# Minibinder design against a putative pre-16S rRNA nuclease

An arginine stands out from the helical face of this target, a putative pre-16S rRNA nuclease from Pseudomonadota, with hydrophobic side chains close beside it. The starting binder, a helical protein of 78 residues, meets it with both an aromatic ring and a carboxylate. Every structure and outcome here is a computed view of the interface, with no laboratory measurement behind it.

Target sequence: MNDHTCTYLAFDYGEKYIGVAVGSSHSRLAEPVTTLRGSAKNPDWVRISRLLEEWRPDALVVGLPLNMDGSDNPMTRAARAFGQSLKERYNLPLHMVDERLSTLAARDILNEAGVPMRRHKSRLDQVAAQTILQAFLNELPGETP

Starting binder: DRAARYLYQLIIYFVQMARSGDPAERRRLMERIYRYLRRFRKSYRENPDPDDEEFRELHRIFRVFLRKFRRFLRRLRQ

Modelled complex:
């Protein structure tokens, strides 16, 4: 019987806000936690530390917003820098999760429903941290319930 | 608000399932989809306002999702 349950905190790094979600290897279900103000230039490390104290995660997850061709853009580099800062401050395992494929197909559904392309990001941002963590949890090895 | 969140998560789970080549992963995602469908329907029923543009947009997105989801399920049986 395997009783080792890992808790994960995931971060959706953005220009003005950082979305946060939590989940576990047991439930394999991501849930939203909060949205933090701040960016790579000025992250709210006090609030981040409080979240780590509250949830006591075993590992951290950060979204990697690559261009569709797999190349980096300024946000990709900022997300990597944010991830490195998390790793240095808290000395926890860090996982970077590629965001490209789940958002592309989701945009097709929104487009067919008549949502203008300019609004797709704002609609999907509501679940971005949760989506990042859910993709990570889905890839974990192990038994399912 | 809650209904919209559930619907967008349904879309993400469906996209992940549709891209998966692993039957076990598809089964796990299917269980999540049905759980979130129940949550969405409950939340959707509790806040009906057919004259609200946000509600109408949510309904259109849900119809597109259901059509694609049902089509995918038919392909799996083939």
């Amino acid at each position: 019987m395997n009783d080792h349950t890992c808790t994960y905190l995931a971060f959706d790094y953005g220009e003005k806000y950082i979305g946060v979600a939590v989940g576990s290897s047991h439930s394999r279900l991501a849930e939203p936690v909060t949205t933090l103000r701040g960016s790579a230039k000025n992250p709210d490390w006090v609030r981040i530390s409080r979240l780590l104290e509250e949830w006591r995660p075993d590992a951290l997850v950060v979204g990697l917003p690559l261009n569709m061709d797999g190349s980096d853009n300024p946000m990709t580099r900022a997300a990597r820098a944010f991830g490195q800062s998390l790793k240095e401050r808290y000395n926890l395992p860090l996982h970077m999760v590629d965001e490209r494929l789940s958002t592309l197909a989701a945009r097709d559904i929104l487009n067919e429903a008549g949502v203008p392309m300019r609004r797709h990001k704002s609609r999907l941002d509501q679940v971005a941290a949760q989506t990042i963590l859910q993709a990570f949890l889905n890839e974990l090895p192990g038994e399912t319930p | 608000d809650r209904a919209a969140r559930y619907l967008y998560q349904l879309i993400i789970y469906f996209v992940q399932m549709a891209r998966s080549g692993d039957p076990a992963e598809r089964r796990r995602l299917m269980e999540r989809i049905y759980r979130y469908l129940r949550r969405f329907r409950k939340s959707y029923r509790e806040n009906p306002d057919p004259d609200d543009e946000e509600f109408r947009e949510l309904h259109r997105i849900f119809r597109v999702f259901l059509r694609k989801f049902r089509r995918f399920l038919r392909r799996l049986r083939q």

On the binder's first helix, Tyr8 lies against the target's Arg123, Gln126 and Val127, while Ile11 and Val15 cover Ala105, Ala106 and Ile109. On the third helix, Ile61 and Val64 share a patch formed by the target's Ile109, Leu110, Ala113 and Val115. Binder Glu57 forms salt bridges with Arg119 and Arg123, and Arg67 and Lys68 with Glu112.

Each design is built on the best one so far, the incumbent, and compared with it. Residues numbered above 100 are the target's, and the others are the binder's unless stated otherwise.

## 1. Tyr8Ile, Ile12Arg and Glu57Leu

After Tyr8Ile, Ile12Arg and Glu57Leu, the binder is predicted to bind far more loosely. No reliable pose emerges. The design gives up the ring against Arg123, puts a charge where isoleucine meets Thr131, and removes the carboxylate that pairs with two arginines. Any of these could be responsible.

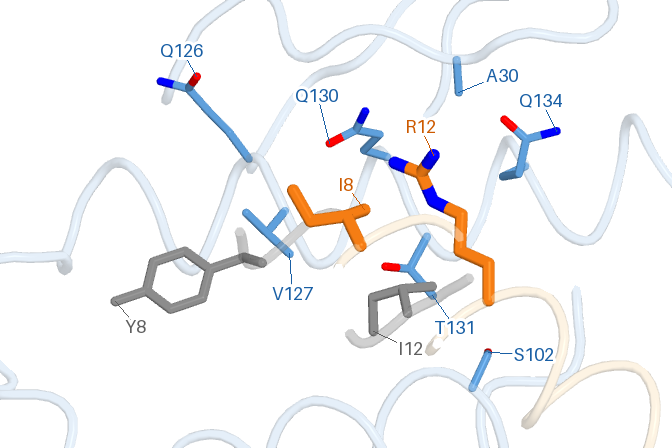
Ile12Arg and Tyr8Ile near the target's Val127, Gln130 and Thr131, with old side chains gray, new ones orange and target residues blue. These views use one predicted model apiece and draw its polar contacts as dashes; the text counts only contacts that most of the models share.

## 2. Tyr36Asn

The Tyr36Asn variant is expected to bind much more avidly than the incumbent, and replaces it. Tyr36, on the second helix, only grazes the target's Glu31, and asparagine makes no lasting contact. Elsewhere, Ile12 moves from Thr131 to Gln130, Gln9 stops packing against Gln130, and Arg32 settles against the target's Glu31. These small rearrangements do not explain so large a gain.

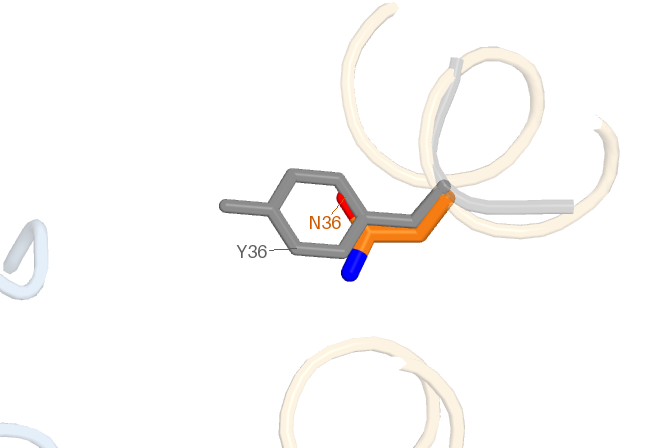
Tyr36Asn, with the old binder laid onto the new pose and no target residue close enough to draw.

## 3. Arg19Phe, Leu29Gln and Ile61His

With Arg19Phe, Leu29Gln and Ile61His, predicted affinity falls far below the incumbent's. The complex cannot be modelled with confidence. Phenylalanine cannot supply Arg19's hydrogen bond to Asn138, glutamine is a polar partner for the target's own Leu29, and histidine brings polar atoms to the greasy Leu110, Ala113 and Val115. Their separate costs are unknown.

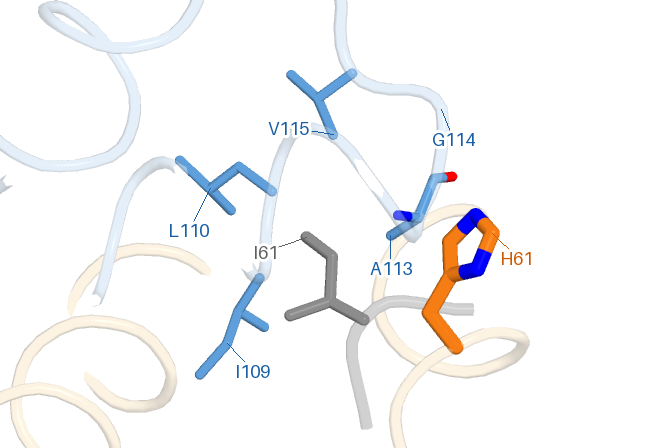
Ile61His beside the target's Leu110, Ala113 and Val115, with the variant laid onto the earlier pose.

## 4. Val64Ala

After Val64Ala, the binder is expected to bind much more loosely. Valine rests against Ile109, Glu112 and Ala113, and with alanine there is no dependable pose. Alanine favors helices, so the likelier problem is the packing lost with valine's two methyl groups.

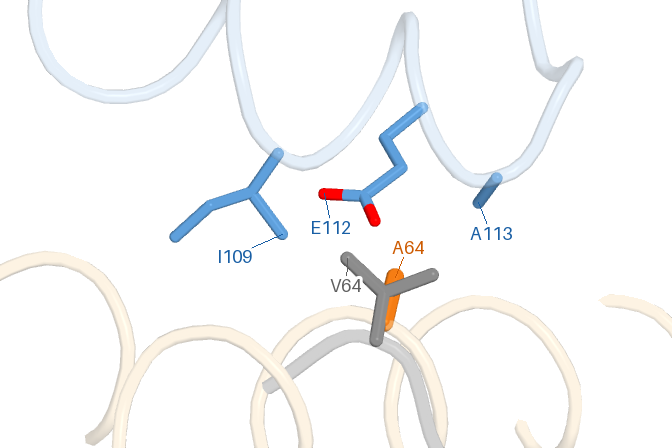
Val64Ala beside the target's Ile109, Glu112 and Ala113.

## 5. Ala4Tyr, Tyr8Trp and Val64Ile

The variant carrying Ala4Tyr, Tyr8Trp and Val64Ile is predicted to bind far less avidly than the incumbent. All three add bulk: at the edge by Gln126, against Arg123 and Val127, and over Ile109 and Ala113. Crowding somewhere is plausible, but without a trustworthy pose it cannot be assigned to any one substitution.

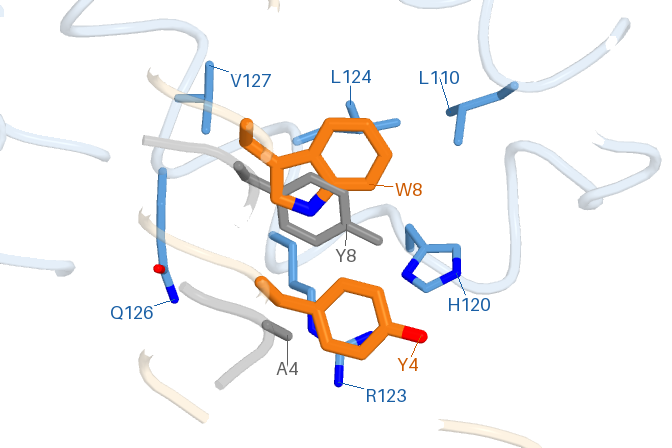
Tyr8Trp and Ala4Tyr near the target's Arg123, Gln126 and Val127.

## 6. Tyr8Phe, Leu29Tyr and Ile61Val

Tyr8Phe, Leu29Tyr and Ile61Val leave predicted affinity greatly diminished. Again the binder finds no convincing placement. Position 8 loses a hydroxyl, a larger ring faces the target's Leu29, and position 61 has one carbon fewer to offer Leu110 and Val115. Even conservative changes may add up, though none is isolated here.

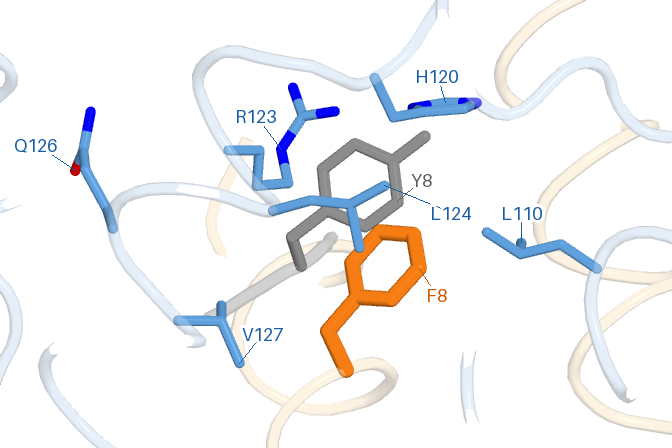
Tyr8Phe near the target's Arg123, Gln126 and Val127.

## 7. Glu57Asp

After Glu57Asp, the binder is computed to bind far more loosely. Glutamate lies against Val115 and pairs with Arg123. The shorter aspartate keeps Val115, but pairs with Arg119 and hydrogen-bonds to His120. The pose shifts: Tyr8 gains a hydrogen bond to His120 and leaves Gln126, Ile12 leaves Gln130, and Tyr13 loses its hydrogen bond to the target's Glu31. Since the charge is unchanged, the cost may come from how the shorter reach reseats this particular binder.

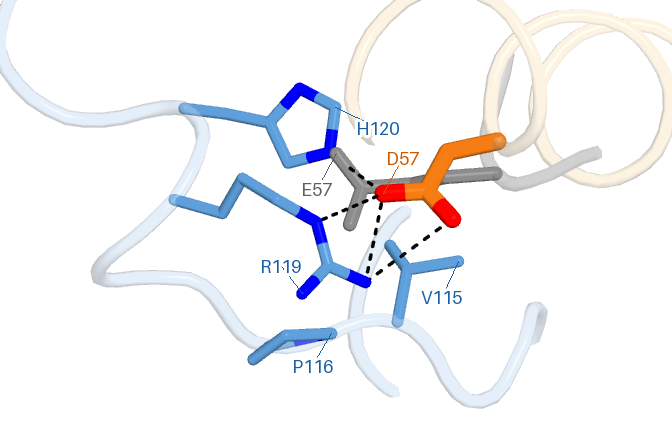
Glu57Asp beside the target's Val115, Arg119 and His120, with the old binder laid onto the new pose.

## 8. Tyr8Val, Ile11Val and Glu57Asp

The variant with Tyr8Val, Ile11Val and Glu57Asp is expected to bind much less avidly than the incumbent. It yields no credible pose. Smaller side chains presumably cover less of Arg123 and Val127 at position 8, and less of Ala106 and Ile109 at position 11. However, Glu57Asp alone is already costly in this background, so the valines cannot be judged.

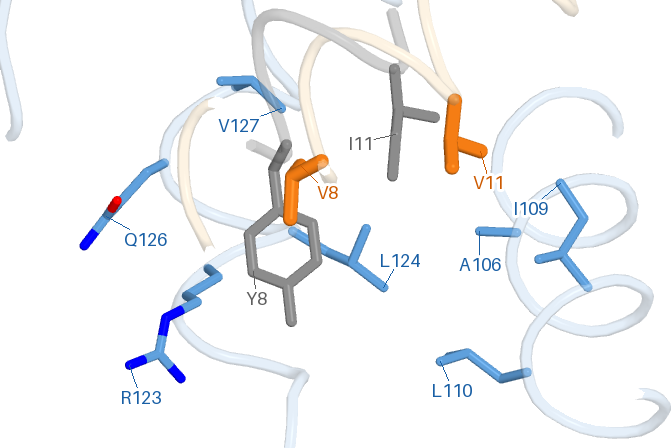
Tyr8Val and Ile11Val near the target's Ala106, Ile109, Arg123 and Val127.

## 9. Tyr8Trp, Ile12Phe and Leu58Tyr

With Tyr8Trp, Ile12Phe and Leu58Tyr, predicted affinity improves, and this design becomes the incumbent. Tryptophan keeps tyrosine's contacts with Arg123 and Val127 and also reaches Leu110, His120 and Leu124, a surface well suited to a broad ring. Phe12 spans Gln130, Thr131 and Gln134, whereas isoleucine meets Val127 and Gln130. Tyr58 reaches His120 from a previously idle position.

The pose shifts, bringing Glu53 and Glu54 to Arg119 and giving Gln9 a hydrogen bond to Gln130, while Gln16 loses its bond to Asn138. The credit is shared. Trp8 also appears in design 5, so its company evidently matters.

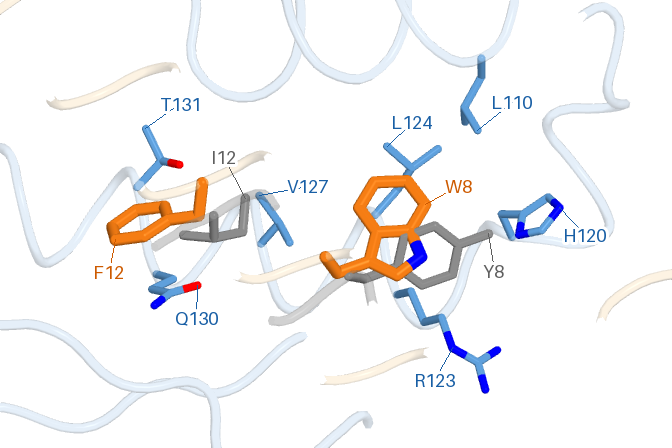
Tyr8Trp and Ile12Phe against the target's Leu110, His120, Arg123, Leu124, Val127, Gln130 and Thr131.

## 10. Ser43Ala, Glu57Asp and Lys68Arg

After Ser43Ala, Glu57Asp and Lys68Arg, the binder is expected to bind about as before, and the incumbent stays. Position 43 remains off the interface. Arg68 preserves the salt bridge to Glu112 and adds contact with Asp108, while Tyr58 leaves His120. In this pose Glu57 already engages Arg119 and His120, and aspartate keeps both interactions, which may be why it is tolerated better than in design 7.

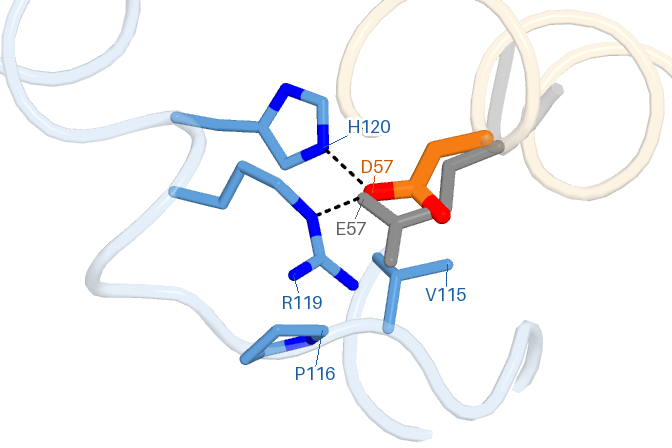
Glu57Asp near the target's Val115, Arg119 and His120.

## 11. Glu57Arg

The Glu57Arg variant is predicted to bind far less avidly than the incumbent. Arginine still touches Val115, but the hydrogen bond to His120 disappears and the salt bridge to Arg119 gives way to two positive charges side by side. Glu53 and Glu54 also lose Arg119. Repulsion at this basic patch is the natural inference.

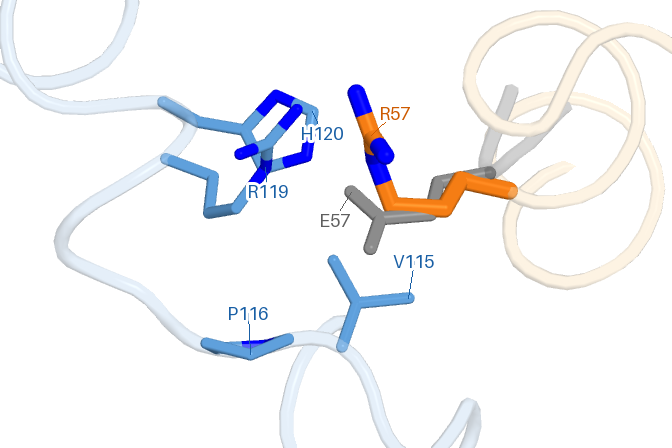
Glu57Arg near the target's Val115, Arg119 and His120.

## 12. Gln16His, Glu57Asp and Val64Ile

Gln16His, Glu57Asp and Val64Ile leave predicted affinity below the incumbent's. His16 rests on Gln134, which glutamine only brushes, and Ile64 meets the same residues as valine. Asp57 holds Arg119 and His120, while Tyr58 again loses His120. That loss also occurs in design 10 with no net cost, so the contacts offer no clear explanation.

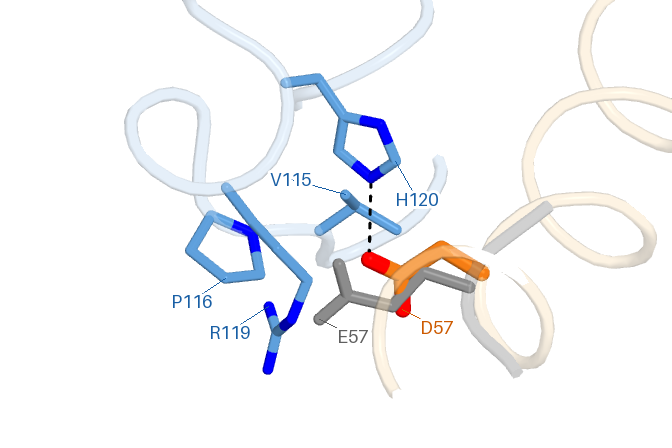
Glu57Asp with the target's Val115, Pro116, Arg119 and His120.

## 13. Trp8Asp

After Trp8Asp, the binder is predicted to bind much more loosely. Aspartate forms a salt bridge with Arg123 but abandons the ring's packing against Leu110, His120, Leu124 and Val127. Glu57 also loses its hydrogen bond to His120. An ion pair appears to be a poor exchange for filling this largely hydrophobic hollow.

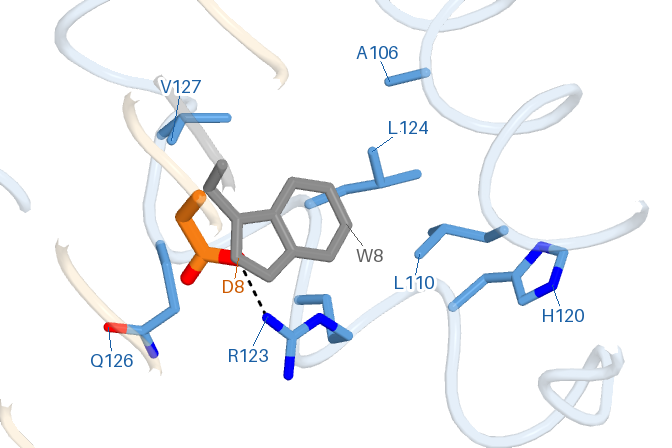
Trp8Asp among the target's Leu110, His120, Arg123, Leu124 and Val127.

## 14. Phe12Tyr, Glu54Ala and Lys68Glu

The variant with Phe12Tyr, Glu54Ala and Lys68Glu is computed to bind far less avidly than the incumbent. Tyr12 keeps Gln130 and Thr131 but misses Gln134. Ala54 cannot reach Arg119 or His120, and Glu53 loses its salt bridge too. Glu68 gives up Ile109 and Glu112, as expected for an acid facing an acid. The damage may be spread across all three sites.

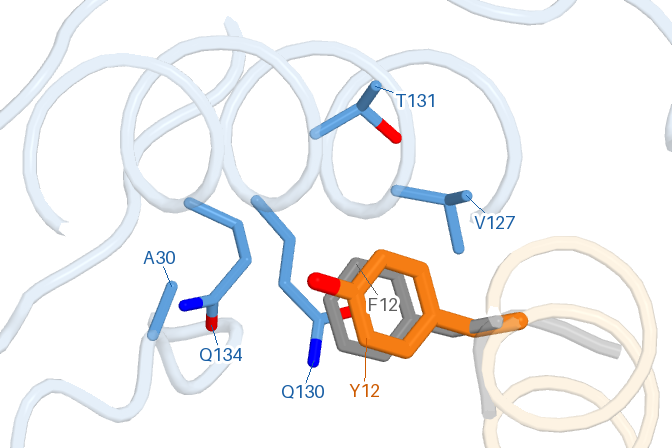
Phe12Tyr near the target's Gln130, Thr131 and Gln134.

## 15. Arg5Asp, Glu53Gln and Phe65Leu

With Arg5Asp, Glu53Gln and Phe65Leu, predicted affinity rises, and the design takes over as incumbent. Arg5 has no stable partner in the preceding pose, whereas Asp5 pairs with Arg123 and leaves Trp8 in place. Gln53 stays against Arg119 without the salt bridge. Leu65 packs against Ile109, which phenylalanine scarcely reaches. Val15 gains Ala106, while Ile11 loses Ile109, Phe12 loses Thr131 and Glu54 loses Arg119. The new ion pair and the leucine's fit are both plausible contributors, but neither is tested alone.

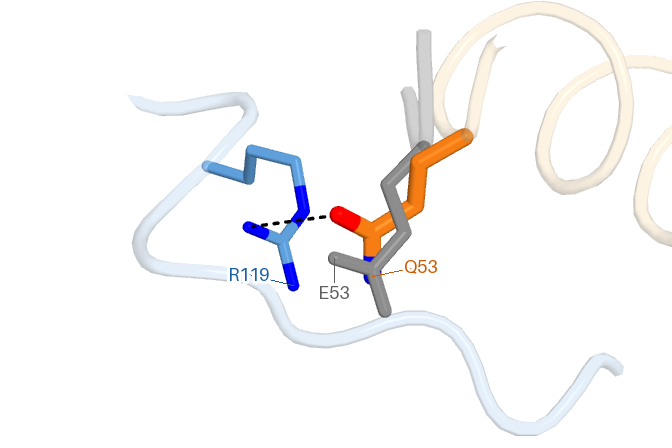
Glu53Gln beside the target's Arg119.

## 16. Asp5Ser, Phe12Leu and Gln53Phe

After Asp5Ser, Phe12Leu and Gln53Phe, the binder is expected to bind far more loosely. Serine loses the salt bridge to Arg123, although Glu54 picks one up. Leu12 touches Thr131 in place of Gln130 and Gln134, and Phe53 lies against Arg119 as glutamine does. Arg60 also loses a hydrogen bond to the Gly114 backbone. The changes at positions 5 and 12 are the more obvious suspects.

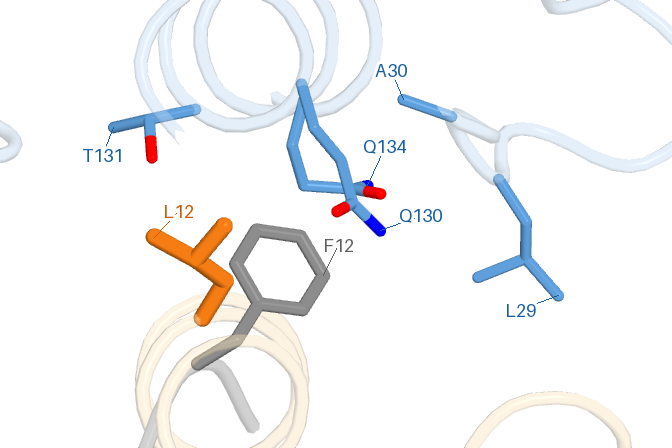
Phe12Leu near the target's Gln130, Thr131 and Gln134.

## 17. Trp8Phe, Gln16Leu and Ala18Ile

The variant with Trp8Phe, Gln16Leu and Ala18Ile is predicted to bind less avidly than the incumbent. Phe8 touches the same residues as tryptophan, though its smaller ring may fill the space less well. Leu16 keeps Gln134, Ile18 loses alanine's faint contact with Ala105, and Val15 leaves Ala106. No single cause stands out.

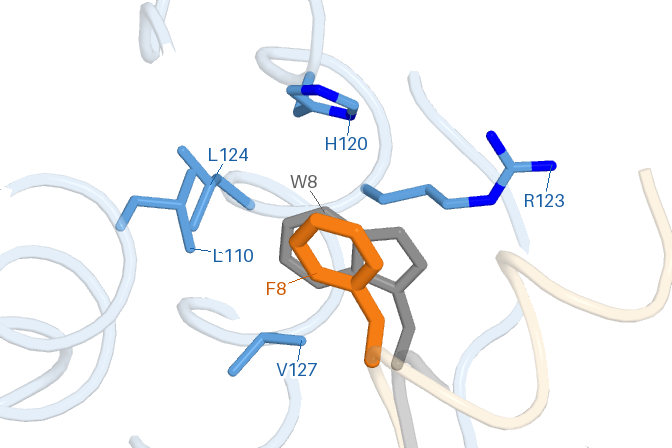
Trp8Phe among the target's Leu110, His120, Arg123, Leu124 and Val127.

## 18. Arg67Lys

Arg67Lys leaves predicted affinity about level with the incumbent's, and is not carried forward. Lysine does not maintain arginine's salt bridge to Glu112. That bridge seems dispensable, perhaps because Lys68 pairs with the same glutamate.

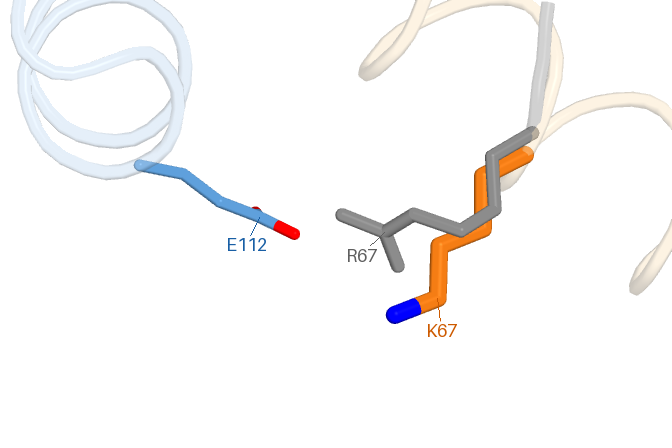
Arg67Lys beside the target's Glu112.

## The resulting binder

Design 15 is the best overall, carrying Arg5Asp, Tyr8Trp, Ile12Phe, Tyr36Asn, Glu53Gln, Leu58Tyr and Phe65Leu. Its interface is modelled with confidence, and it is predicted to bind far better than the starting binder.

Final binder: DRAADYLWQLIFYFVQMARSGDPAERRRLMERIYRNLRRFRKSYRENPDPDDQEFREYHRIFRVLLRKFRRFLRRLRQ

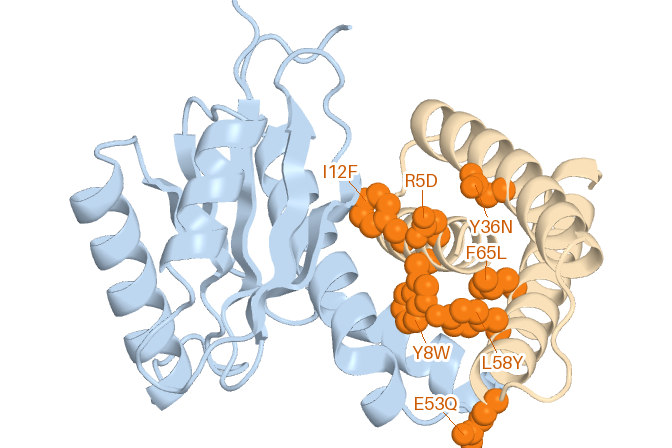
The final complex, with the target pale blue, the binder pale orange and side chains that differ from the start as orange spheres.

## What this target wants

The predictions favor a hydrophobic center built from the binder's first and third helices. Position 8 suits a large aromatic, tryptophan in the best design, against Leu110, His120, Arg123, Leu124 and Val127. Branched aliphatic residues at 11, 15, 61, 64 and 65 cover the target's surface from Ala105 to Val115, with the clearest evidence for Val64. Phe12 against Gln130 and Gln134, and Tyr58 against His120, extend the interface, though both are supported only in combination.

Around that center, the predictions favor complementary charge: an acid at 57 for Arg119 and His120, with glutamate the safer length, probably aspartate at 5 for Arg123, and a basic residue at 68 for Glu112. Off the interface, asparagine is preferred to tyrosine at 36, for reasons that remain unclear.

The changes to avoid are a positive charge at 57, shrinking Val64 to alanine, and trading the ring at 8 for a small acid, even one that makes a salt bridge.